The target is a WYL domain-containing protein from Clostridia, and the sequence shown may be only one domain of it.

Target: MKRFLRYALEHDRRIRAVFMRDGKMVQKTVHVLAFDGETVTLRAGAKGAPFTLPVGDLLSCDYARGDHGED

Starting binder, a nanobody, with both chains numbered sequentially as shown: QVQLQESGGGLVMTGGSLRLSCAVSGRTSSIAASAWFRQAPGKEREFVSGMFWGSGVAYSADSVKDRFTISRDKTKNTVYLQMNSLKPEDTAVYYCAAVESVLEITIQDERYYDYWGQGTQVTVSS

The predicted pose of the binder on its target:
Amino acid sequence: MKRFLRYALEHDRRIRAVFMRDGKMVQKTVHVLAFDGETVTLRAGAKGAPFTLPVGDLLSCDYARGDHGED
Amino acid sequence: QVQLQESGGGLVMTGGSLRLSCAVSGRTSSIAASAWFRQAPGKEREFVSGMFWGSGVAYSADSVKDRFTISRDKTKNTVYLQMNSLKPEDTAVYYCAAVESVLEITIQDERYYDYWGQGTQVTVSS
């Protein structure tokens, strides 16, 4: 988890995150804007409002399909 | 285009078990999530259990989370719902649903799901 978040932040890679929000499980393609080891700040798209989660609330994190860039 | 076909419903005694199957066919490579919903007579359709196909992360409604398990056979593109310790209040038509990859999916929200099966009846007698 932490390695993926650091890499995505440093290389501006979009990730596909699965997390709980307001009692609901959400999968969302996001940019990583900040990561301090305990919390992560994410944004969907260029105009989305940033939001922050404890890392413990991230259930899954992987690279966005088709956004890998290294084809 | 994706088609869903449920099977495995029927009549079972209280405390019994059933396994529902949902065969997913067509362009299955683009499916990001699938879920089970149910509708009892006179009630609104409700979320039962769902999973994201990429991560395998699953979520079940509180009323069933200790008794029902969703799973997937990747080689057969079949989704299962294992239902244990069945109760009369589990009596409903059970629907399988699926959605292709999009930027955001809320697993419990039926409005995200584009593909639905016809439903299979589960009846739990006391």

No binding has been measured for anything described here; the structures and the effects of every change are computed predictions.

The first mutant carries V57N, in CDR2 of the binder. Val57 packs against Val18 and Met25 of the target. Taken on its own, V57N is predicted to favor binding, so it is carried forward and the reference now has Asn57. The new side chain packs on the same two target residues, so the contacts alone do not explain the gain.

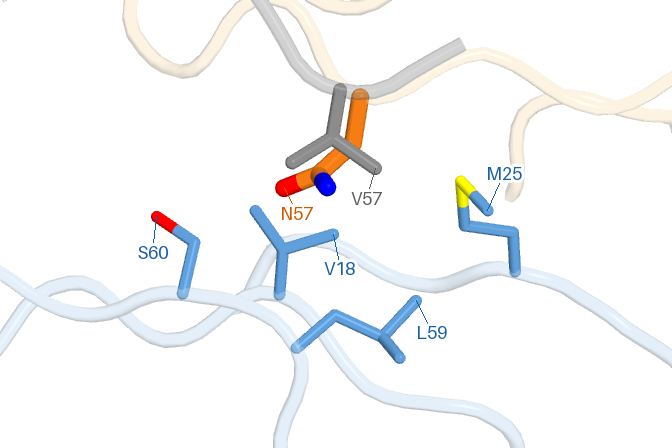
Close-up of V57N, with the old side chain in gray, the new one in orange and target residues Val18, Met25, Leu59 and Ser60 in blue. The close-ups each come from a single predicted structure, whose polar contacts are dashed; some don't hold up in repeat predictions, and the text doesn't count them.

Next comes Q108F, in CDR3. In the reference, the side chain of Gln108 hydrogen-bonds to the target backbone at Gly23 and Met25 and packs on Lys24. In comparison to the reference, the binder carrying Q108F shows a large predicted loss of affinity for the target, and the reference stands. The model gives no pose reliable enough to read new contacts from. A likely reason is that phenylalanine is nonpolar and cannot replace the hydrogen bonds of glutamine's amide.

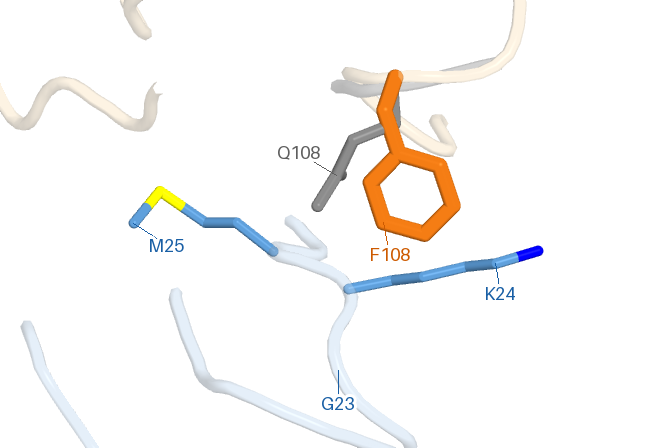
Close-up of Q108F laid onto the earlier design's pose, with target residues Gly23, Lys24 and Met25.

The third mutant combines Y59F in CDR2 with E104R and T106D in CDR3. Tyr59 packs on Met20 and Met25 of the target and hydrogen-bonds to the backbone of Gly23; Glu104 packs on Lys28 and forms a salt bridge with it; Thr106 packs on Lys24 and Val26. Bottom line on Y59F/E104R/T106D: much poorer binding is predicted, and the reference is kept. No trustworthy pose comes out, and the three changes cannot be separated. E104R is a plausible contributor, since it puts a positive charge where a negative one had faced Lys28.

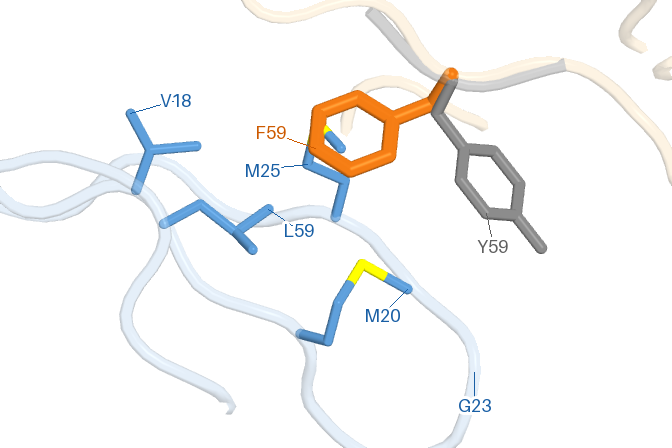
Close-up of Y59F laid onto the earlier design's pose, with target residues Val18, Met20, Gly23, Met25 and Leu59.

I105T is a single change in the middle of CDR3. Ile105 pairs with Gln27 of the target, backbone to backbone. After I105T, the predicted affinity for the target is far lower, and the mutant is dropped. Its pose is too uncertain to interpret. The contacts do not explain the size of the loss, because the recorded bond does not involve the side chain; perhaps the greasy isoleucine helps the loop hold its shape.

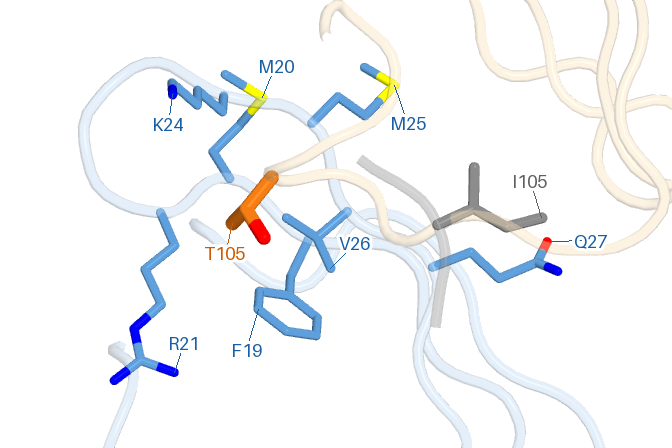
Close-up of I105T laid onto the earlier design's pose, with target residues Phe19, Met20, Arg21, Lys24, Met25, Val26 and Gln27.

Q108N returns to the CDR3 glutamine that hydrogen-bonds to the backbone of Gly23 and Met25 and packs on Lys24. Taken on its own, Q108N is predicted to disfavor binding, and the reference is unchanged. Asn108 still packs on Lys24, but both hydrogen bonds are gone. Asparagine has the same amide on a shorter side chain, so it probably falls short of the target backbone.

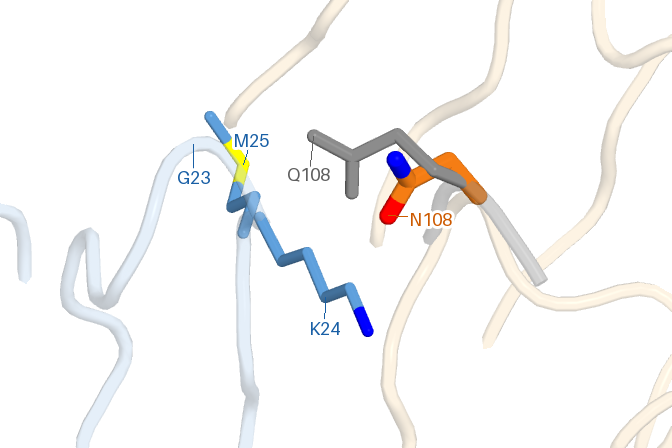
Close-up of Q108N, with target residues Gly23, Lys24 and Met25.

The next mutant pairs S29W in CDR1 with A58L in CDR2. Ser29 has no lasting contact with the target in the reference, and Ala58 only grazes Met25. In comparison to the reference, the binder carrying S29W/A58L shows essentially no predicted change in affinity for the target, so neither change is kept. Trp29 finds no steady partner either, and Leu58 touches Met25 as lightly as alanine did. Added bulk probably does little where it gains no contact.

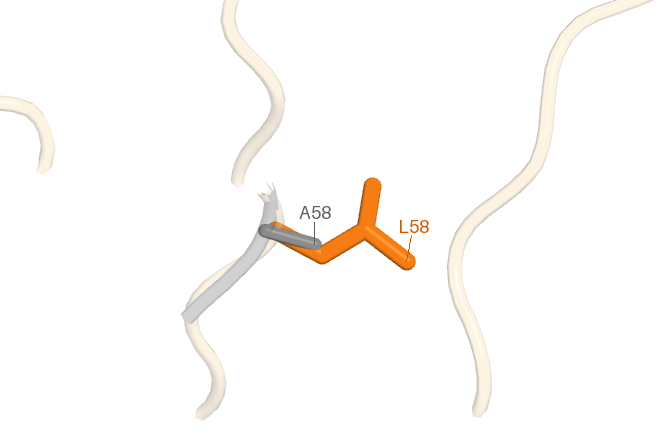
Close-up of A58L, where no target residue is close enough to be drawn.

N57D in CDR2 is then tried together with E104P and I107W in CDR3. Asn57 packs on Val18 and Met25; Glu104 packs on Lys28 and is salt-bridged to it; Ile107 packs on Met25 and pairs with it backbone to backbone. Bottom line on N57D/E104P/I107W: much poorer binding is predicted, and the reference stays. No dependable pose emerges, and the blame cannot be assigned to one change. Losing the negative charge opposite Lys28 is one likely cost.

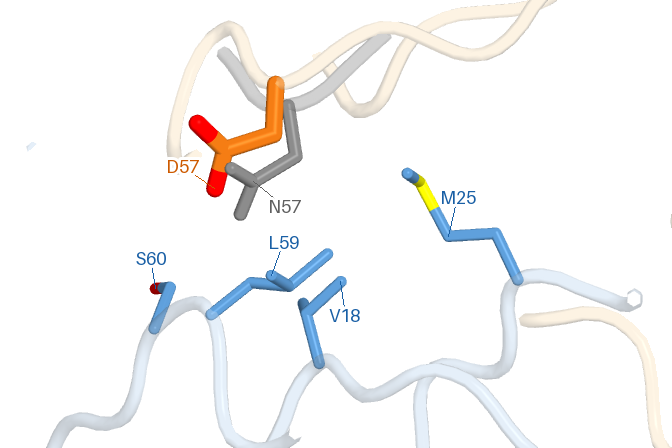
Close-up of N57D laid onto the earlier design's pose, with target residues Val18, Met25, Leu59 and Ser60.

L103V trims a side chain in CDR3. Leu103 pairs with Thr29 through the backbone, and its side chain packs on the same target residue. After L103V, the predicted affinity for the target is about the same, and the reference keeps its leucine. Val103 retains the backbone pairing but loses the packing, which suggests that the side chain adds little here.

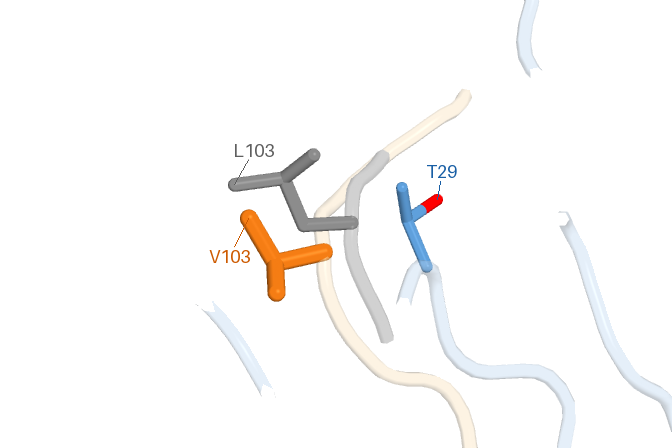
Close-up of L103V, with target residue Thr29.

F52S alters CDR2. Phe52 lies across Val18, Met25, Val26 and Gln27 of the target. Taken on its own, F52S is predicted to disfavor binding, and it is not carried forward. Ser52 makes a hydrogen bond to Gln27 but loses all the packing. One polar contact probably cannot repay the loss of a large aromatic surface against mostly nonpolar neighbors.

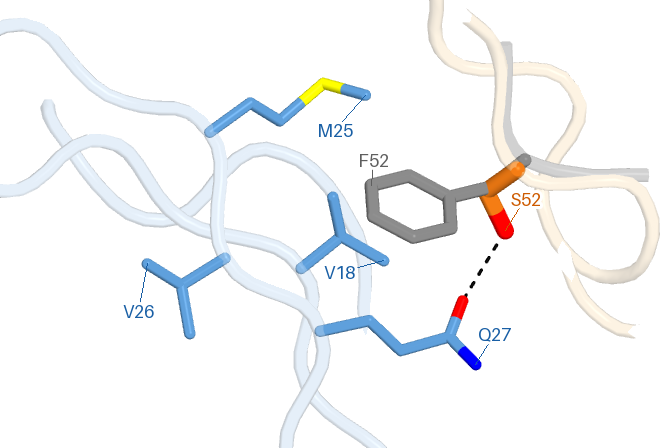
Close-up of F52S, with target residues Val18, Met25, Val26 and Gln27.

Y59F is now combined with L103V. Tyr59 packs on Met20 and Met25 and hydrogen-bonds to the backbone of Gly23, while Leu103 both pairs with and packs on Thr29. In comparison to the reference, the binder carrying Y59F/L103V shows little or no predicted change in affinity for the target, and the reference remains. Phe59 keeps the packing without the hydrogen bond, and Val103 keeps only its backbone pairing. The hydroxyl of Tyr59 therefore seems to matter little.

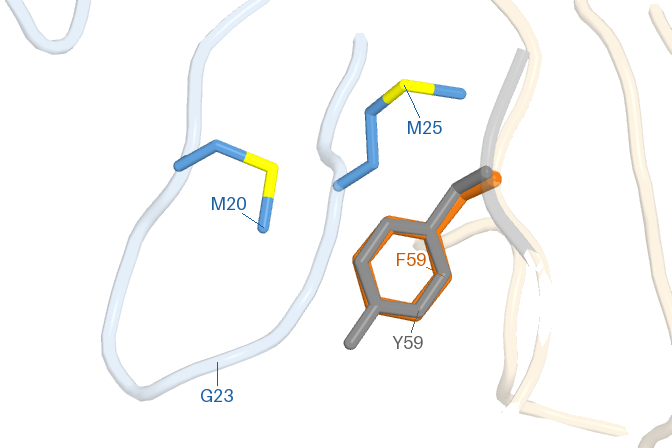
Close-up of Y59F, with target residues Met20, Gly23 and Met25.

G54R in CDR2 is paired with I107V in CDR3. Gly54 has no steady contact with the target; Ile107 packs on Met25 and pairs with its backbone. Bottom line on G54R/I107V: improved binding is predicted, and both changes enter the reference. Arg54 packs on Arg16 and forms a salt bridge with Asp62, although it also lies near the like charges of Arg16 and Arg65. Val107 preserves both contacts of isoleucine. The new salt bridge may help, but the pair is not separated.

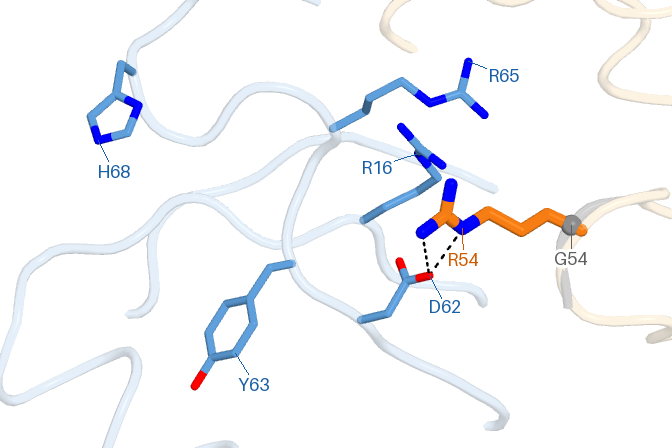
Close-up of G54R, with target residues Arg16, Asp62, Tyr63, Arg65 and His68.

L103E puts a charge at the CDR3 position that pairs with and packs on Thr29. After L103E, the predicted affinity for the target is about the same, and the reference is retained. Glu103 keeps the backbone pairing and gives up the packing, as valine did. The backbone bond, indifferent to side-chain type, probably matters most here.

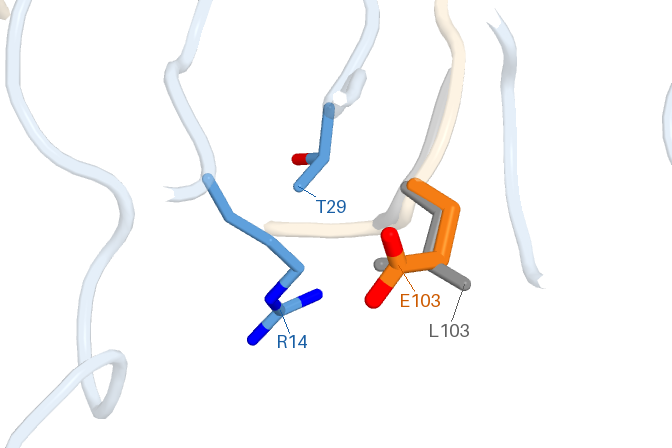
Close-up of L103E, with target residues Arg14 and Thr29.

R54A and A58T, both in CDR2, are joined with L103E. Arg54 packs on Arg16 and bridges to Asp62, with Arg16 and Arg65 as like-charged neighbors; Ala58 skims Met25; Leu103 pairs with and packs on Thr29. Taken together, R54A/A58T/L103E are predicted to be roughly binding-neutral, and none is adopted. Ala54 scarcely reaches Arg16, Thr58 adds nothing, and Asn57 loses a hydrogen bond to Ser60. Glu103, still paired with Thr29, gains a salt bridge with Arg14, which may offset some of those losses.

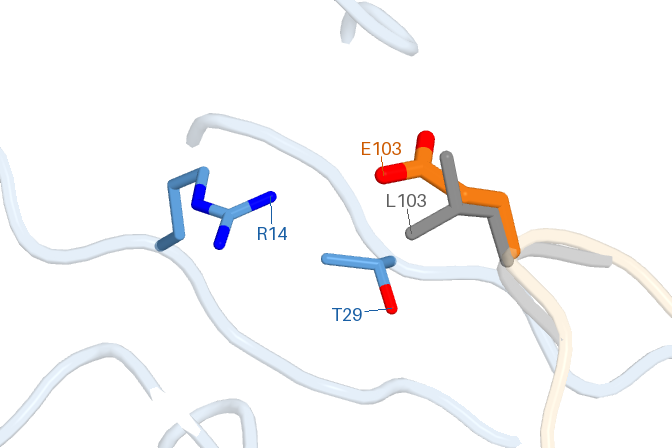
Close-up of L103E in this triple mutant, with target residues Arg14 and Thr29.

The next mutant has R54M and N57Q in CDR2 and I105T in CDR3. Arg54 has the contacts just described; Asn57 packs on Val18, Met25 and Leu59 and hydrogen-bonds to Ser60; Ile105 pairs with the backbone of Gln27. In comparison to the reference, the binder carrying R54M/N57Q/I105T shows a large predicted loss of affinity for the target, and it is set aside. The pose is not reliable enough to show new contacts. I105T alone brought a similarly large loss, so it could account for this one, leaving the effects of R54M and N57Q unknown.

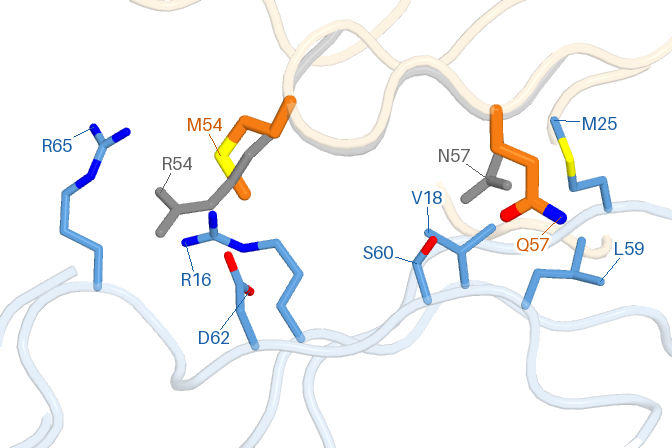
Close-up of R54M and N57Q laid onto the earlier design's pose, with target residues Arg16, Val18, Met25, Leu59, Ser60, Asp62 and Arg65.

S55T in CDR2 is grouped with V107P and Q108D in CDR3. Ser55 makes only slight contact with Val18 and Ser60; Val107 packs on Met25 and pairs with its backbone; Gln108 hydrogen-bonds to the backbone of Gly23 and Met25 and packs on Lys24. Bottom line on S55T/V107P/Q108D: much poorer binding is predicted, and the reference holds. Again there is no pose to rely on. Proline generally suits backbone pairing badly, so V107P is a reasonable suspect, but the changes are not isolated.

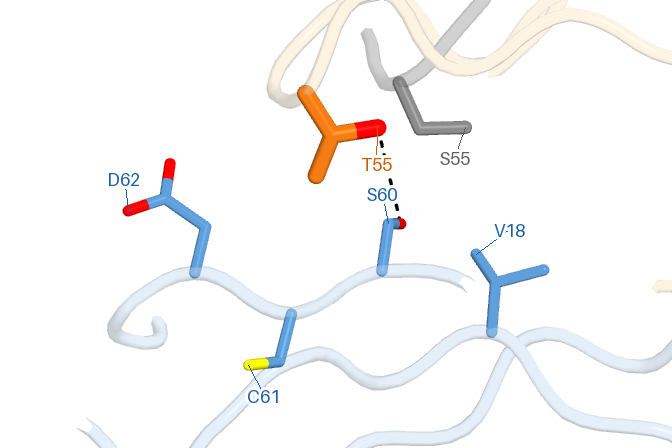
Close-up of S55T, with target residues Val18, Ser60, Cys61 and Asp62.

A58T is now tested alone in CDR2, where Ala58 just brushes Met25. After A58T, the predicted affinity for the target is about the same, and alanine stays. Thr58 makes the same faint contact, so a small polar group here probably has little to act on.

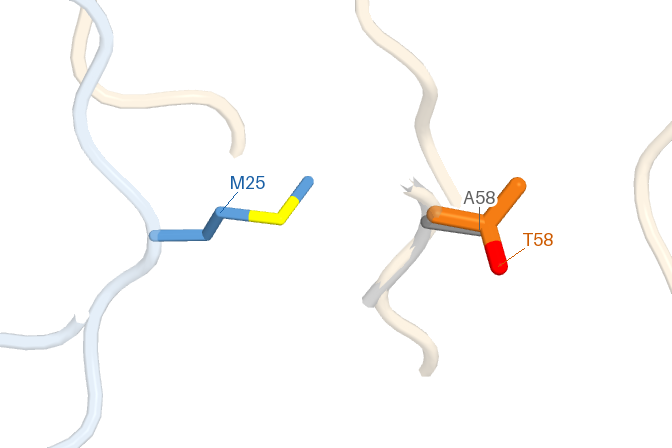
Close-up of A58T, with target residue Met25.

G50A and R54S both fall in CDR2. Gly50 lies at the edge of contact with Met25, and Arg54 packs on Arg16 and bridges to Asp62. Taken together, G50A/R54S are predicted to disfavor binding strongly, and the reference is unchanged. Ala50 touches Met25 no more than glycine did, Ser54 hardly meets Arg16, and Leu103 loses its packing on Thr29. These contacts do not fully explain so large a loss: removing Arg54 was tolerated in the R54A triple mutant. That shifts some suspicion to G50A, without settling it.

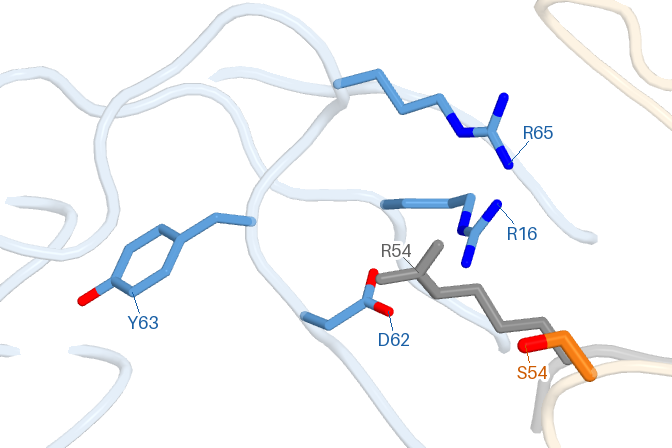
Close-up of R54S, with target residues Arg16, Asp62, Tyr63 and Arg65.

Y59M in CDR2 is combined with S101E and T106V in CDR3. Tyr59 packs on Met20 and Met25 and hydrogen-bonds to the backbone of Gly23; Ser101 has no steady contact; Thr106 packs on Lys24 and Val26. In comparison to the reference, the binder carrying Y59M/S101E/T106V shows a predicted gain in affinity for the target, and all three changes are adopted. Met59 packs on Met25 alone, and Val106 keeps threonine's contacts. Glu101 packs on Arg16, forms a salt bridge with it and hydrogen-bonds to Gln27. That added charge pairing is a likely source of the gain, though no mutant isolates it.

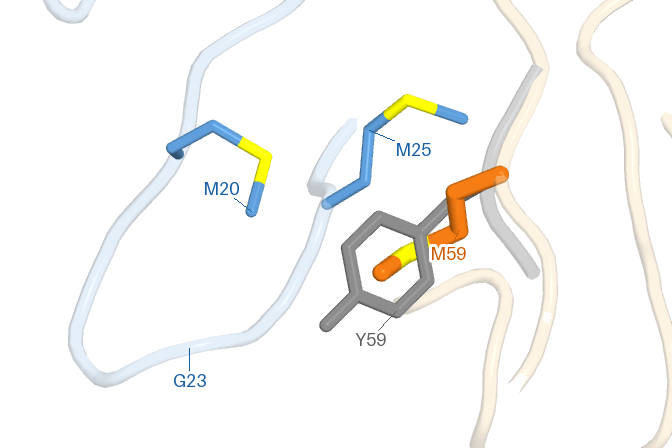
Close-up of Y59M, with target residues Met20, Gly23 and Met25.

This last mutant is the best design overall, with a large predicted improvement over the starting nanobody. It carries V57N, G54R, I107V, Y59M, S101E and T106V.

Final binder: QVQLQESGGGLVMTGGSLRLSCAVSGRTSSIAASAWFRQAPGKEREFVSGMFWRSGNAMSADSVKDRFTISRDKTKNTVYLQMNSLKPEDTAVYYCAAVEEVLEIVVQDERYYDYWGQGTQVTVSS

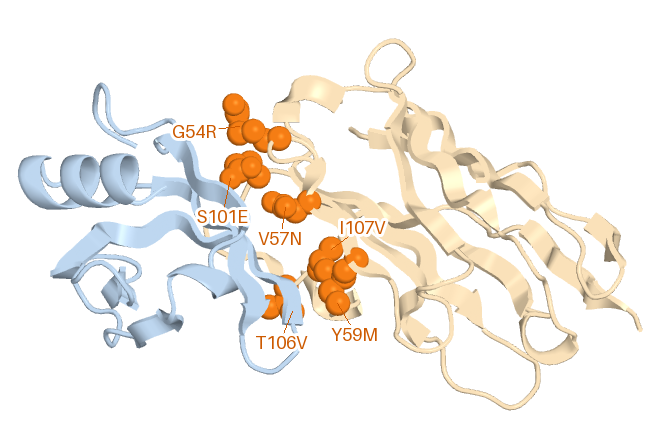
The whole final complex, with the target in pale blue, the binder in pale orange and the side chains that differ from the start as orange spheres.

What the predictions favor is a CDR3 that pairs with the target backbone from Met25 to Thr29, supported by CDR2 packing around Val18 and Met25. Position 105 should stay isoleucine, since threonine alone is very costly. Position 108 needs glutamine's amide at its full length: asparagine is worse and phenylalanine far worse. Position 52 wants a large aromatic side chain, and position 57 prefers asparagine to valine.

The target's basic residues call for negative charge: glutamate at 104 facing Lys28, and probably glutamate at 101 facing Arg16. Valine is acceptable at 106 and 107, within sets that improved. Arginine at 54 arrived with a gain, but its own share is uncertain. Position 59 accepts tyrosine, phenylalanine or methionine, 103 tolerates leucine, valine or glutamate, and 58 has little influence.

The changes best avoided are those that shorten or remove the amide at 108, replace Ile105, or strip the aromatic ring from 52. More tentatively, because they were seen only in failed combinations, the same goes for arginine or proline at 104, aspartate at 106, proline or tryptophan at 107, and alanine at 50.